The target was an ankyrin from Rozella allomycis.

Target sequence: MERVNPGAKENYAIRDAAIKGHTEIVKMLLADSRVDPAANDNETIVNAADYGHLEILKMLLADPRVDPGASENNALRLACKEGHIEVVRMLLADARVDPSARRNQAIRTAIDYGRAEILRLLLEDSRGDPIAKRTQAIRSAIKYGNAEMVQISLEYSLYH

Starting nanobody, numbered sequentially along the chain: DVQLVESGGGLVQAGGSLRLSCAASGFTIGDSDTYWGRQAPGKGREWVSDIMGGEGRTYYASSVKGRFTISRDNAKNTLYLQMNNLKPEDTALYYCVKDGDDEDDWFTVWGQGTQVTVSS

Structure prediction before any mutation:
């Protein structure tokens, strides 16, 4: 029955464990071949990123079944919105994550929510069109940002 | 030009419900990523919920998940936030936001907001 099938209900168990930060449960579930950690458009890694659970995120990134760029980069986007600096750093280290998706939506988000260190991480990433990144960062920082966002965006413009 | 006008705020007792509306003009709401944010006095801005352009996938901040529901009515060009089981910590100025993902508009646009006050 369902209590002996850890992949039941579209892998609810692993998706919920990732929300709640239950690292050892996630580790155990990932080892079971009946579990699909990519179920529901990779909701499990999105949950780990959204809730800032670094060890769970690390395990999921190491699993080849998982696509951390799925759902149009929602793992990165939600980590930016929530301000999870180390989650963003870990996601950006993975080549499957495209930080320039949706015309640099992540940069816009970091500026809108005052996430200064996340903005630095996004701007320093070598991917994406540096002119587009510079233009987005300066325009957003001036219109809706604060003094720190303006300073970071100007520093980027000087070197790129 | 893009304008966002929020309404539906007010004073409500804890456990109560409110529905916020955001009338949009100057863009097609179903084609853009839009969201609700809030700001309590003396605190930074907090993302609440968003709805993606196109198919309309929705996402929620952990603090409101299960209590709030974002939706839109494309025919009325209006974004909504249904807020149930309100708590005093939900007290804030709530504003709707258009993401600047339109090719000709790189800036996020904010509404002026509508006040929600939840009494204990």
């Amino acid at each position: 029955m369902e209590r002996v099938n850890p992949g039941a209900k579209e892998n609810y168990a692993i998706r919920d464990a990732a929300i709640k930060g239950h690292t050892e449960i996630v580790k155990m579930l990932l080892a079971d071949s009946r579990v699909d950690p990519a179920a529901n458009d990779n909701e499990t890694i999105v949950n780990a990123a959204d809730y800032g659970h670094l060890e769970i995120l690390k395990m999921l990134l190491a699993d080849p079944r998982v696509d951390p760029g799925a759902s149009e980069n929602n793992a990165l986007r939600l980590a930016c919105k929530e301000g999870h600096i180390e989650v963003v750093r870990m996601l950006l280290a993975d080549a499957r994550v495209d930080p320039s998706a949706r015309r640099n939506q992540a940069i816009r988000t970091a500026i809108d929510y005052g996430r200064a260190e996340i903005l630095r991480l996004l701007l320093e990433d070598s991917r994406g069109d540096p002119i587009a990144k510079r233009t987005q960062a300066i325009r957003s920082a001036i219109k809706y940002g604060n003094a720190e966002m303006v300073q970071i965006s100007l520093e980027y413009s000087l070197y790129h | 030009d893009v304008q966002l006008v929020e309404s539906g705020g007010g004073l409500v007792q804890a456990g109560g419900s409110l529905r916020l509306s955001c009338a949009a003009s100057g863009f097609t709401i179903g084609d853009s990523d839009t969201y609700w944010g809030r700001q309590a006095p003396g605190k930074g801005r907090e993302w609440v919920s968003d709805i993606m352009g196109g198919e309309g996938r929705t996402y929620y901040a952990s603090s409101v998940k299960g209590r709030f529901t974002i939706s839109r009515d494309n025919a009325k060009n209006t974004l909504y936030l249904q807020m149930n089981n309100l708590k005093p910590e939900d007290t804030a100025l709530y504003y709707c936001v258009k993401d600047g993902d339109d090719e000709d508009d790189w800036f996020t646009v904010w509404g002026q907001g509508t006040q929600v006050t939840v009494s204990s």

All structures and binding effects described here were predicted by computation, and none was measured in an experiment.

## Candidate 1: D101A

The starting nanobody served as the first template. Its D101, in CDR3, formed a salt bridge with target R102 and was cut back to alanine. Predicted affinity was lower. The variant could not be placed reliably on the target, but the result suggested that this template depended on the charge pair.

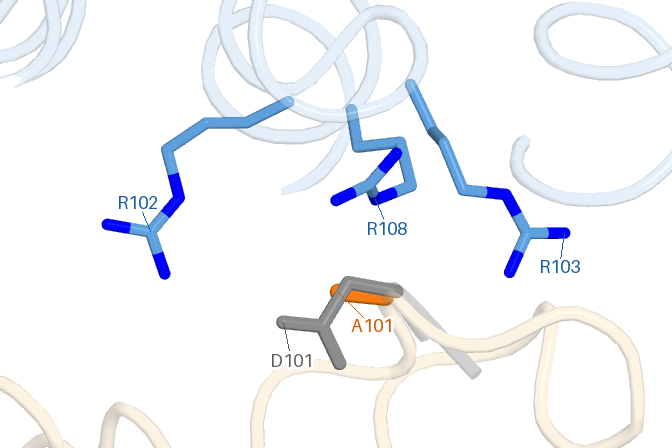
D101A beside target R102, R103 and R108, with the old side chain in gray, the new one in orange and target residues in blue. Only one of the repeated predictions is pictured each time, with dashes for its possible hydrogen bonds; the discussion ignores those that don't recur across predictions.

## Candidate 2: D33N

In CDR1, binder D33 also paired with target R102. Asparagine kept its size and removed its charge, a replacement that the calculation disfavored. No dependable model of the complex emerged. An amide can still form hydrogen bonds, so the missing attraction to the arginine was the likely cost.

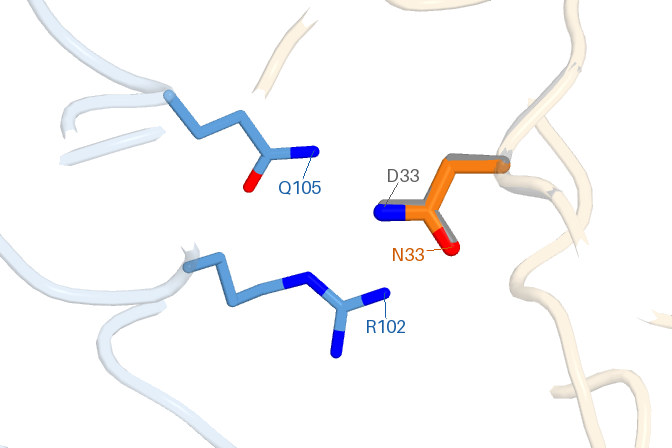
D33N laid onto the template's pose, near target R102 and Q105.

## Candidate 3: D99E

Binder D99, in CDR3, lay against target Q105, hydrogen-bonded to it and formed a salt bridge with target R108. Glutamate offered the same charge on a side chain one methylene longer. The candidate ranked lower, and its binding geometry was uncertain. The reach of the carboxylate apparently mattered, since keeping the charge was not enough.

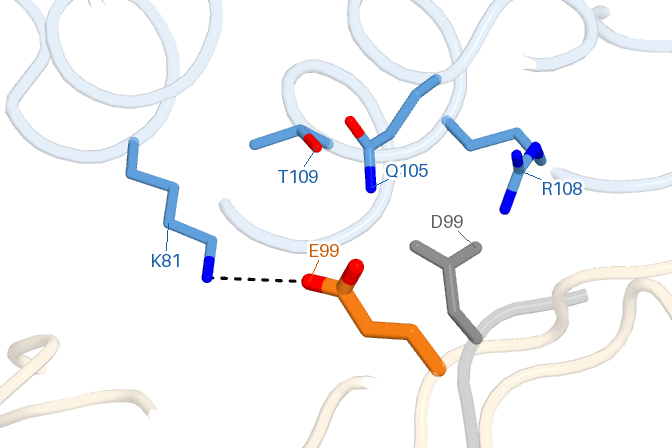
D99E among target K81, Q105, R108 and T109.

## Candidate 4: W106L

Leucine replaced the CDR3 residue W106, which rested against target T135 and Q136 and hydrogen-bonded to Q136 through its backbone. The modelled interaction got weaker. The new contacts could not be assigned, though leucine probably covered less of this helical surface than the broad indole ring had.

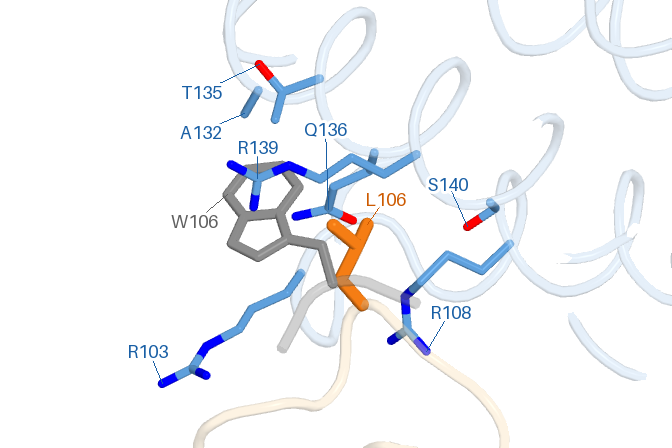
W106L with nearby target residues, including R103, T135, Q136 and R139.

## Candidate 5: T108D

Binder T108, in CDR3, touched and hydrogen-bonded to target D112, while its backbone bonded to target Y144. Aspartate in its place was computed to be unfavorable. There was no trustworthy pose to inspect, but exchanging a hydrogen-bond donor for a negative charge beside D112 would be expected to cause repulsion.

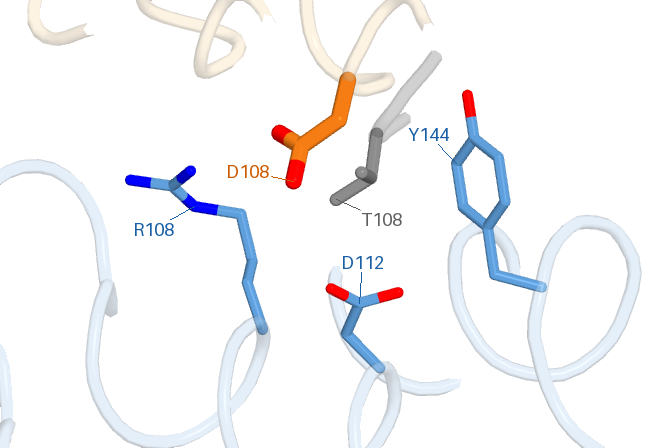
Binder T108D facing target R108, D112 and Y144.

## Candidate 6: T108I

Isoleucine kept the branched shape of binder T108 but put hydrocarbon in place of the hydroxyl that faced target D112. This candidate ranked lower than the template, with no clear placement on the target. Like aspartate, isoleucine has no side-chain donor, which may have left D112 without a partner.

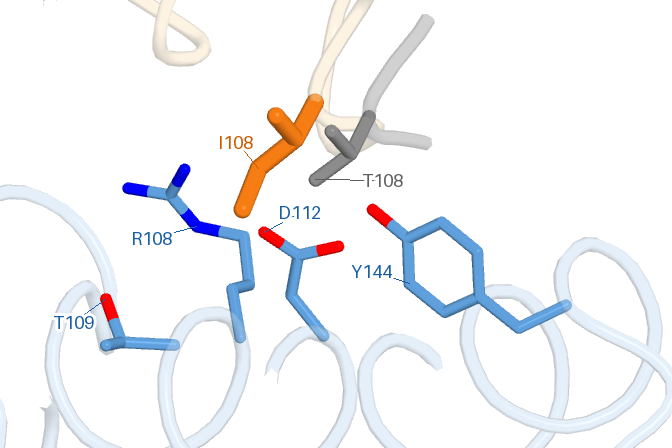
Binder T108I near target R108, T109, D112 and Y144.

## Candidate 7: D33P

Binder D33, the CDR1 partner of target R102, was changed to proline. Predicted affinity fell, and the arrangement of the complex was left in doubt. Proline may have strained the loop, but the simpler inference, which also covered D33N, was that the position needed its negative charge.

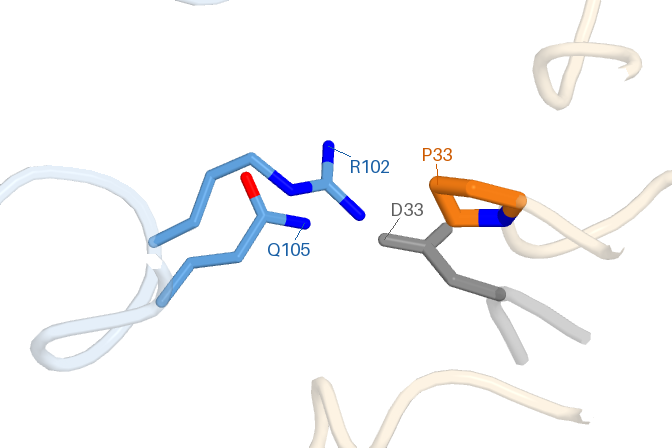
D33P next to target R102 and Q105.

## Candidate 8: T108N

Asparagine put a neutral amide where the hydroxyl of binder T108 had bonded to target D112. The modelled interaction got much stronger, and this candidate became the template.

N108 kept the bond to D112 and the backbone bond to target Y144, and added a hydrogen bond to target R108. An amide can donate through its nitrogen while accepting through its oxygen, so it plausibly suited an acid and a base lying side by side in a way that neither aspartate nor isoleucine could.

Changes elsewhere may have contributed. Binder R45 gained a hydrogen bond to the backbone of target Y144, binder R57 gained one to target N40, and binder W47 met target D50. Binder W106 lost its contact with target T135.

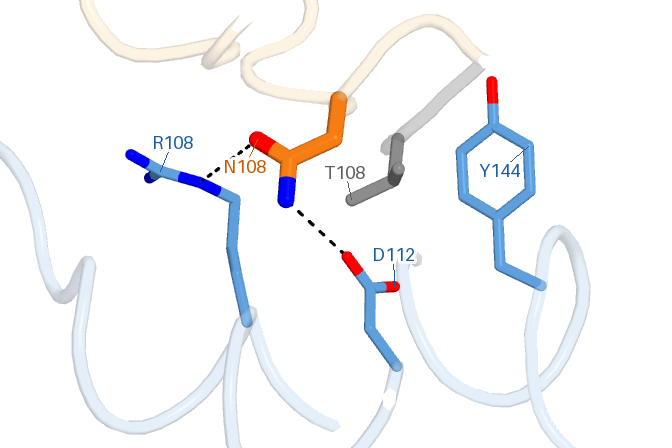
Binder T108N with target R108, D112 and Y144.

## Candidate 9: D99E

In the new template, binder D99 formed salt bridges with target R102 and R108 and still touched and bonded to target Q105. Glutamate was tried in this setting, and the calculation strongly disfavored it. Again the complex could not be modelled with confidence. A loss on both templates suggested that this polar cluster required the shorter acid.

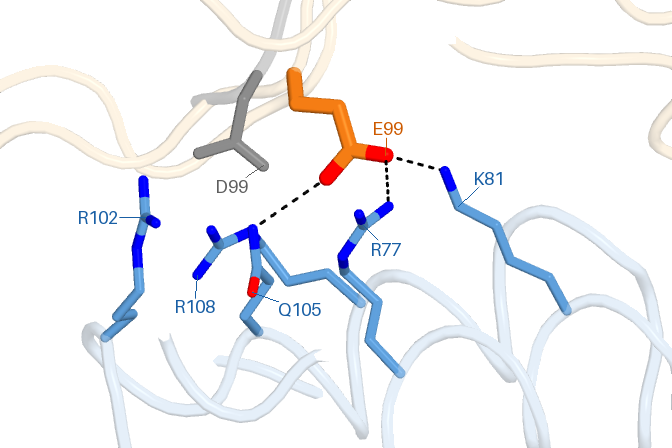
D99E surrounded by target R77, K81, R102, Q105 and R108.

## Candidate 10: M52T

The CDR2 residue M52, which leaned on target R77, was shortened to threonine. Predicted affinity was about the same, so the template was kept.

T52 only grazed R77. Binder W110 gained a hydrogen bond to target D112, while binder R45 lost its bond to the backbone of target Y144 and binder F107 lost contact with that tyrosine. Either the methionine contributed little or these shifts offset its loss.

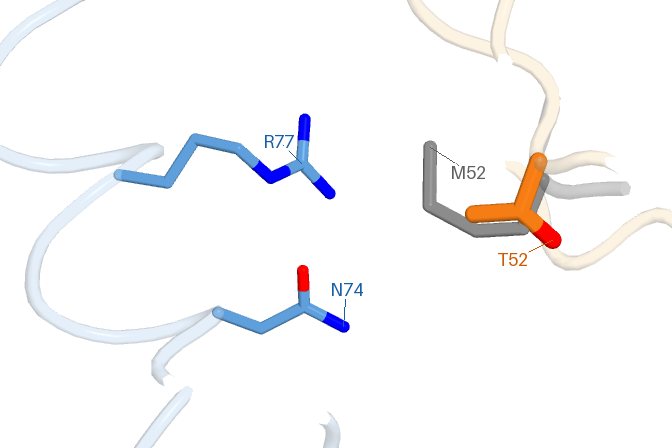
M52T beside target N74 and R77.

## Candidate 11: D101A

Binder D101 lay against target R102 and still formed a salt bridge with it. Alanine was substituted again, this time with T108N present. The candidate ranked higher and was carried forward as the template.

A101 made only glancing contact with target R102, R103 and R108, and binder D33 gained a hydrogen bond to target Q105. The contacts that binder R45, W47 and R57 had gained in candidate 8 disappeared. These changes did not clearly explain the improvement. Possibly D101 had become dispensable once binder D99 also paired with R102. Whatever the cause, the same replacement had opposite predicted effects on templates that differed at a single position.

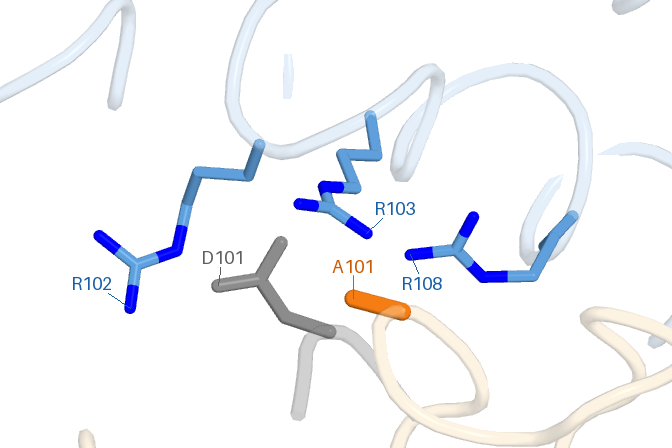
D101A in the T108N template, near target R102, R103 and R108.

## Candidate 12: D50G

The binder's D50, in CDR2, formed salt bridges with target R77 and K81 and sat against the lysine. Glycine removed the side chain altogether. Predicted affinity was far lower, and no reliable binding mode was found. The acid probably anchored CDR2 to this basic patch, although glycine's flexibility could also have played a part.

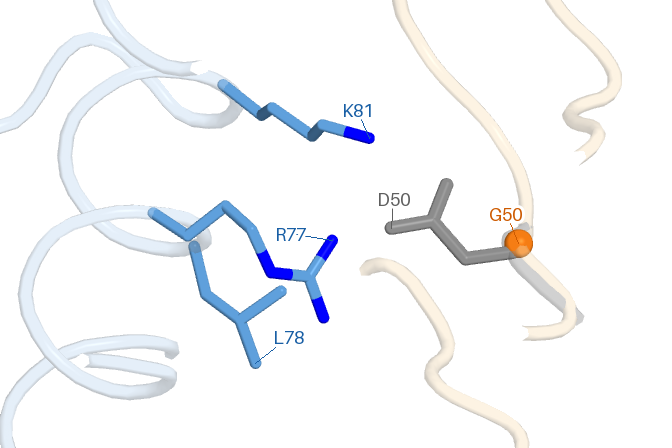
Binder D50G laid onto the template's pose, with target R77, L78 and K81.

## Candidate 13: F107V

In CDR3, F107 rested on a target helix at R139, S140 and K143. Exchanging its ring for the small, branched side chain of valine was computed to be favorable, and the replacement joined the template.

V107 touched the same residues, and the backbone of binder N108 gained a hydrogen bond to target K143. The smaller side chain may have let the loop settle against the helix while preserving nonpolar contact with the long arginine and lysine side chains.

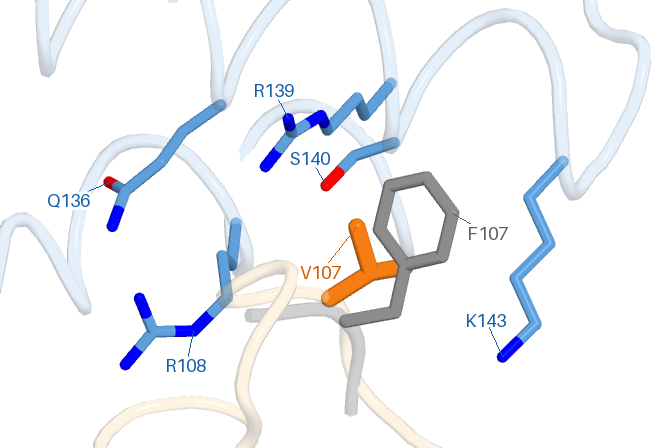
F107V with target R108, Q136, R139, S140 and K143.

## Candidate 14: A101Y

By now binder A101 hydrogen-bonded through its backbone to target R103. Replacing it with tyrosine left the ranking essentially unchanged, and alanine stayed in the template.

Y101 kept that bond and lay against target R102 and R103, while the backbone of binder W106 gained a bond to target Q136. The added contacts brought no evident benefit, suggesting that side-chain bulk at this position mattered little in this template.

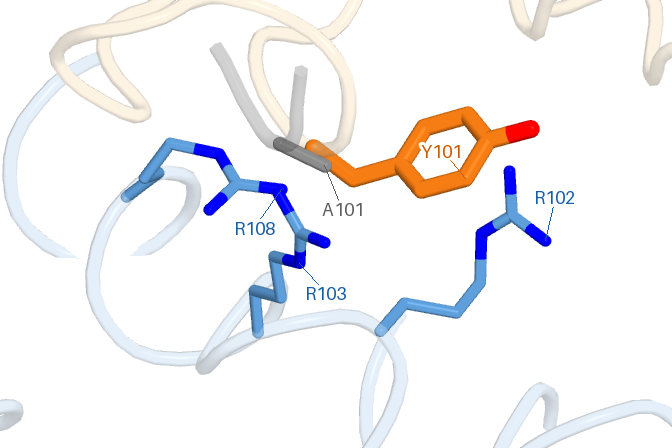
A101Y alongside target R102, R103 and R108.

## Candidate 15: D99W

Tryptophan replaced binder D99, which still engaged target Q105 and paired with target R108. The modelled interaction got much weaker, and the pose was too uncertain to interpret. The large, uncharged ring could not form the salt bridge and probably crowded the site. Together with the glutamate results, this pointed to a need for a short acidic side chain.

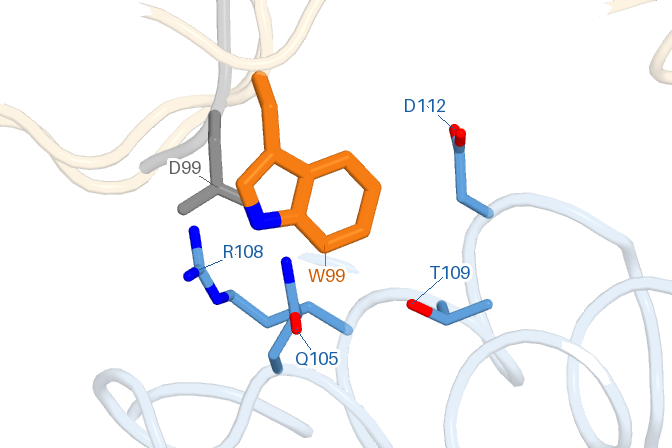
D99W among target Q105, R108, T109 and D112.

## Candidate 16: G100N

The CDR3 residue G100 only brushed target R108. Asparagine in its place was disfavored by the calculation. N100 was just as marginally in contact with that arginine, so the contacts offered no explanation. Glycine may have allowed a loop shape that positioned the neighboring binder D99.

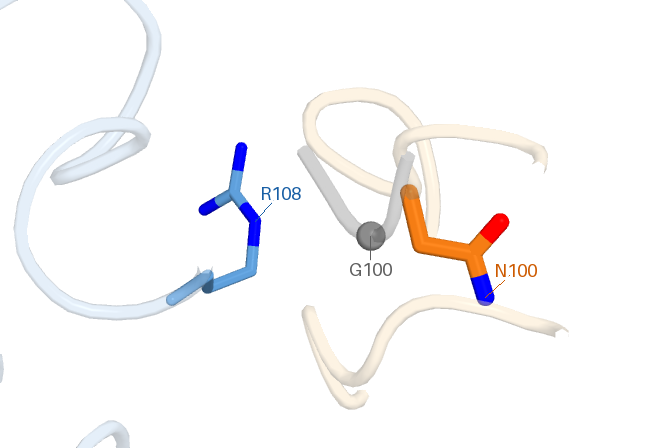
G100N near target R108.

## What the predictions favored

The best design overall was candidate 13, which carried D101A/F107V/T108N. It ranked far higher than the starting nanobody, and its interface was predicted with moderate confidence.

Final sequence: DVQLVESGGGLVQAGGSLRLSCAASGFTIGDSDTYWGRQAPGKGREWVSDIMGGEGRTYYASSVKGRFTISRDNAKNTLYLQMNNLKPEDTALYYCVKDGADEDDWVNVWGQGTQVTVSS

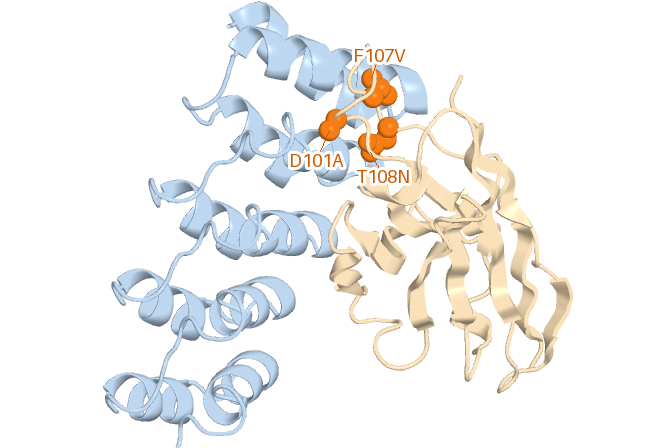
The whole final complex, with the target in pale blue, the binder in pale orange and the side chains of D101A/F107V/T108N as orange spheres.

The predictions favored well-placed binder acids against the target's basic residues: D33 at target R102, D50 at target R77 and K81, and D99 at target R108 and the nearby Q105. At binder position 108 they favored a neutral amide able to bond to both target D112 and target R108. In the adjoining stretch of CDR3, they preferred a large aromatic at 106, against target R103 and Q136, and a compact nonpolar side chain at 107, against target R139, S140 and K143.

Other binder aromatics supported the modelled interface but were never varied. W47 lay on target L78, K81, E82 and Y113, Y59 on target N74 and L78, and W110 on target D112 and Y113. Binder position 52 tolerated threonine. At binder position 101, alanine was favored over aspartate only with T108N in place, and tyrosine later did about as well as alanine.

By these predictions, the binder changes to avoid were removing the acids at 33, 50 or 99, lengthening the one at 99, reducing W106 to leucine, replacing G100 with asparagine, and putting an acidic or purely nonpolar side chain at 108.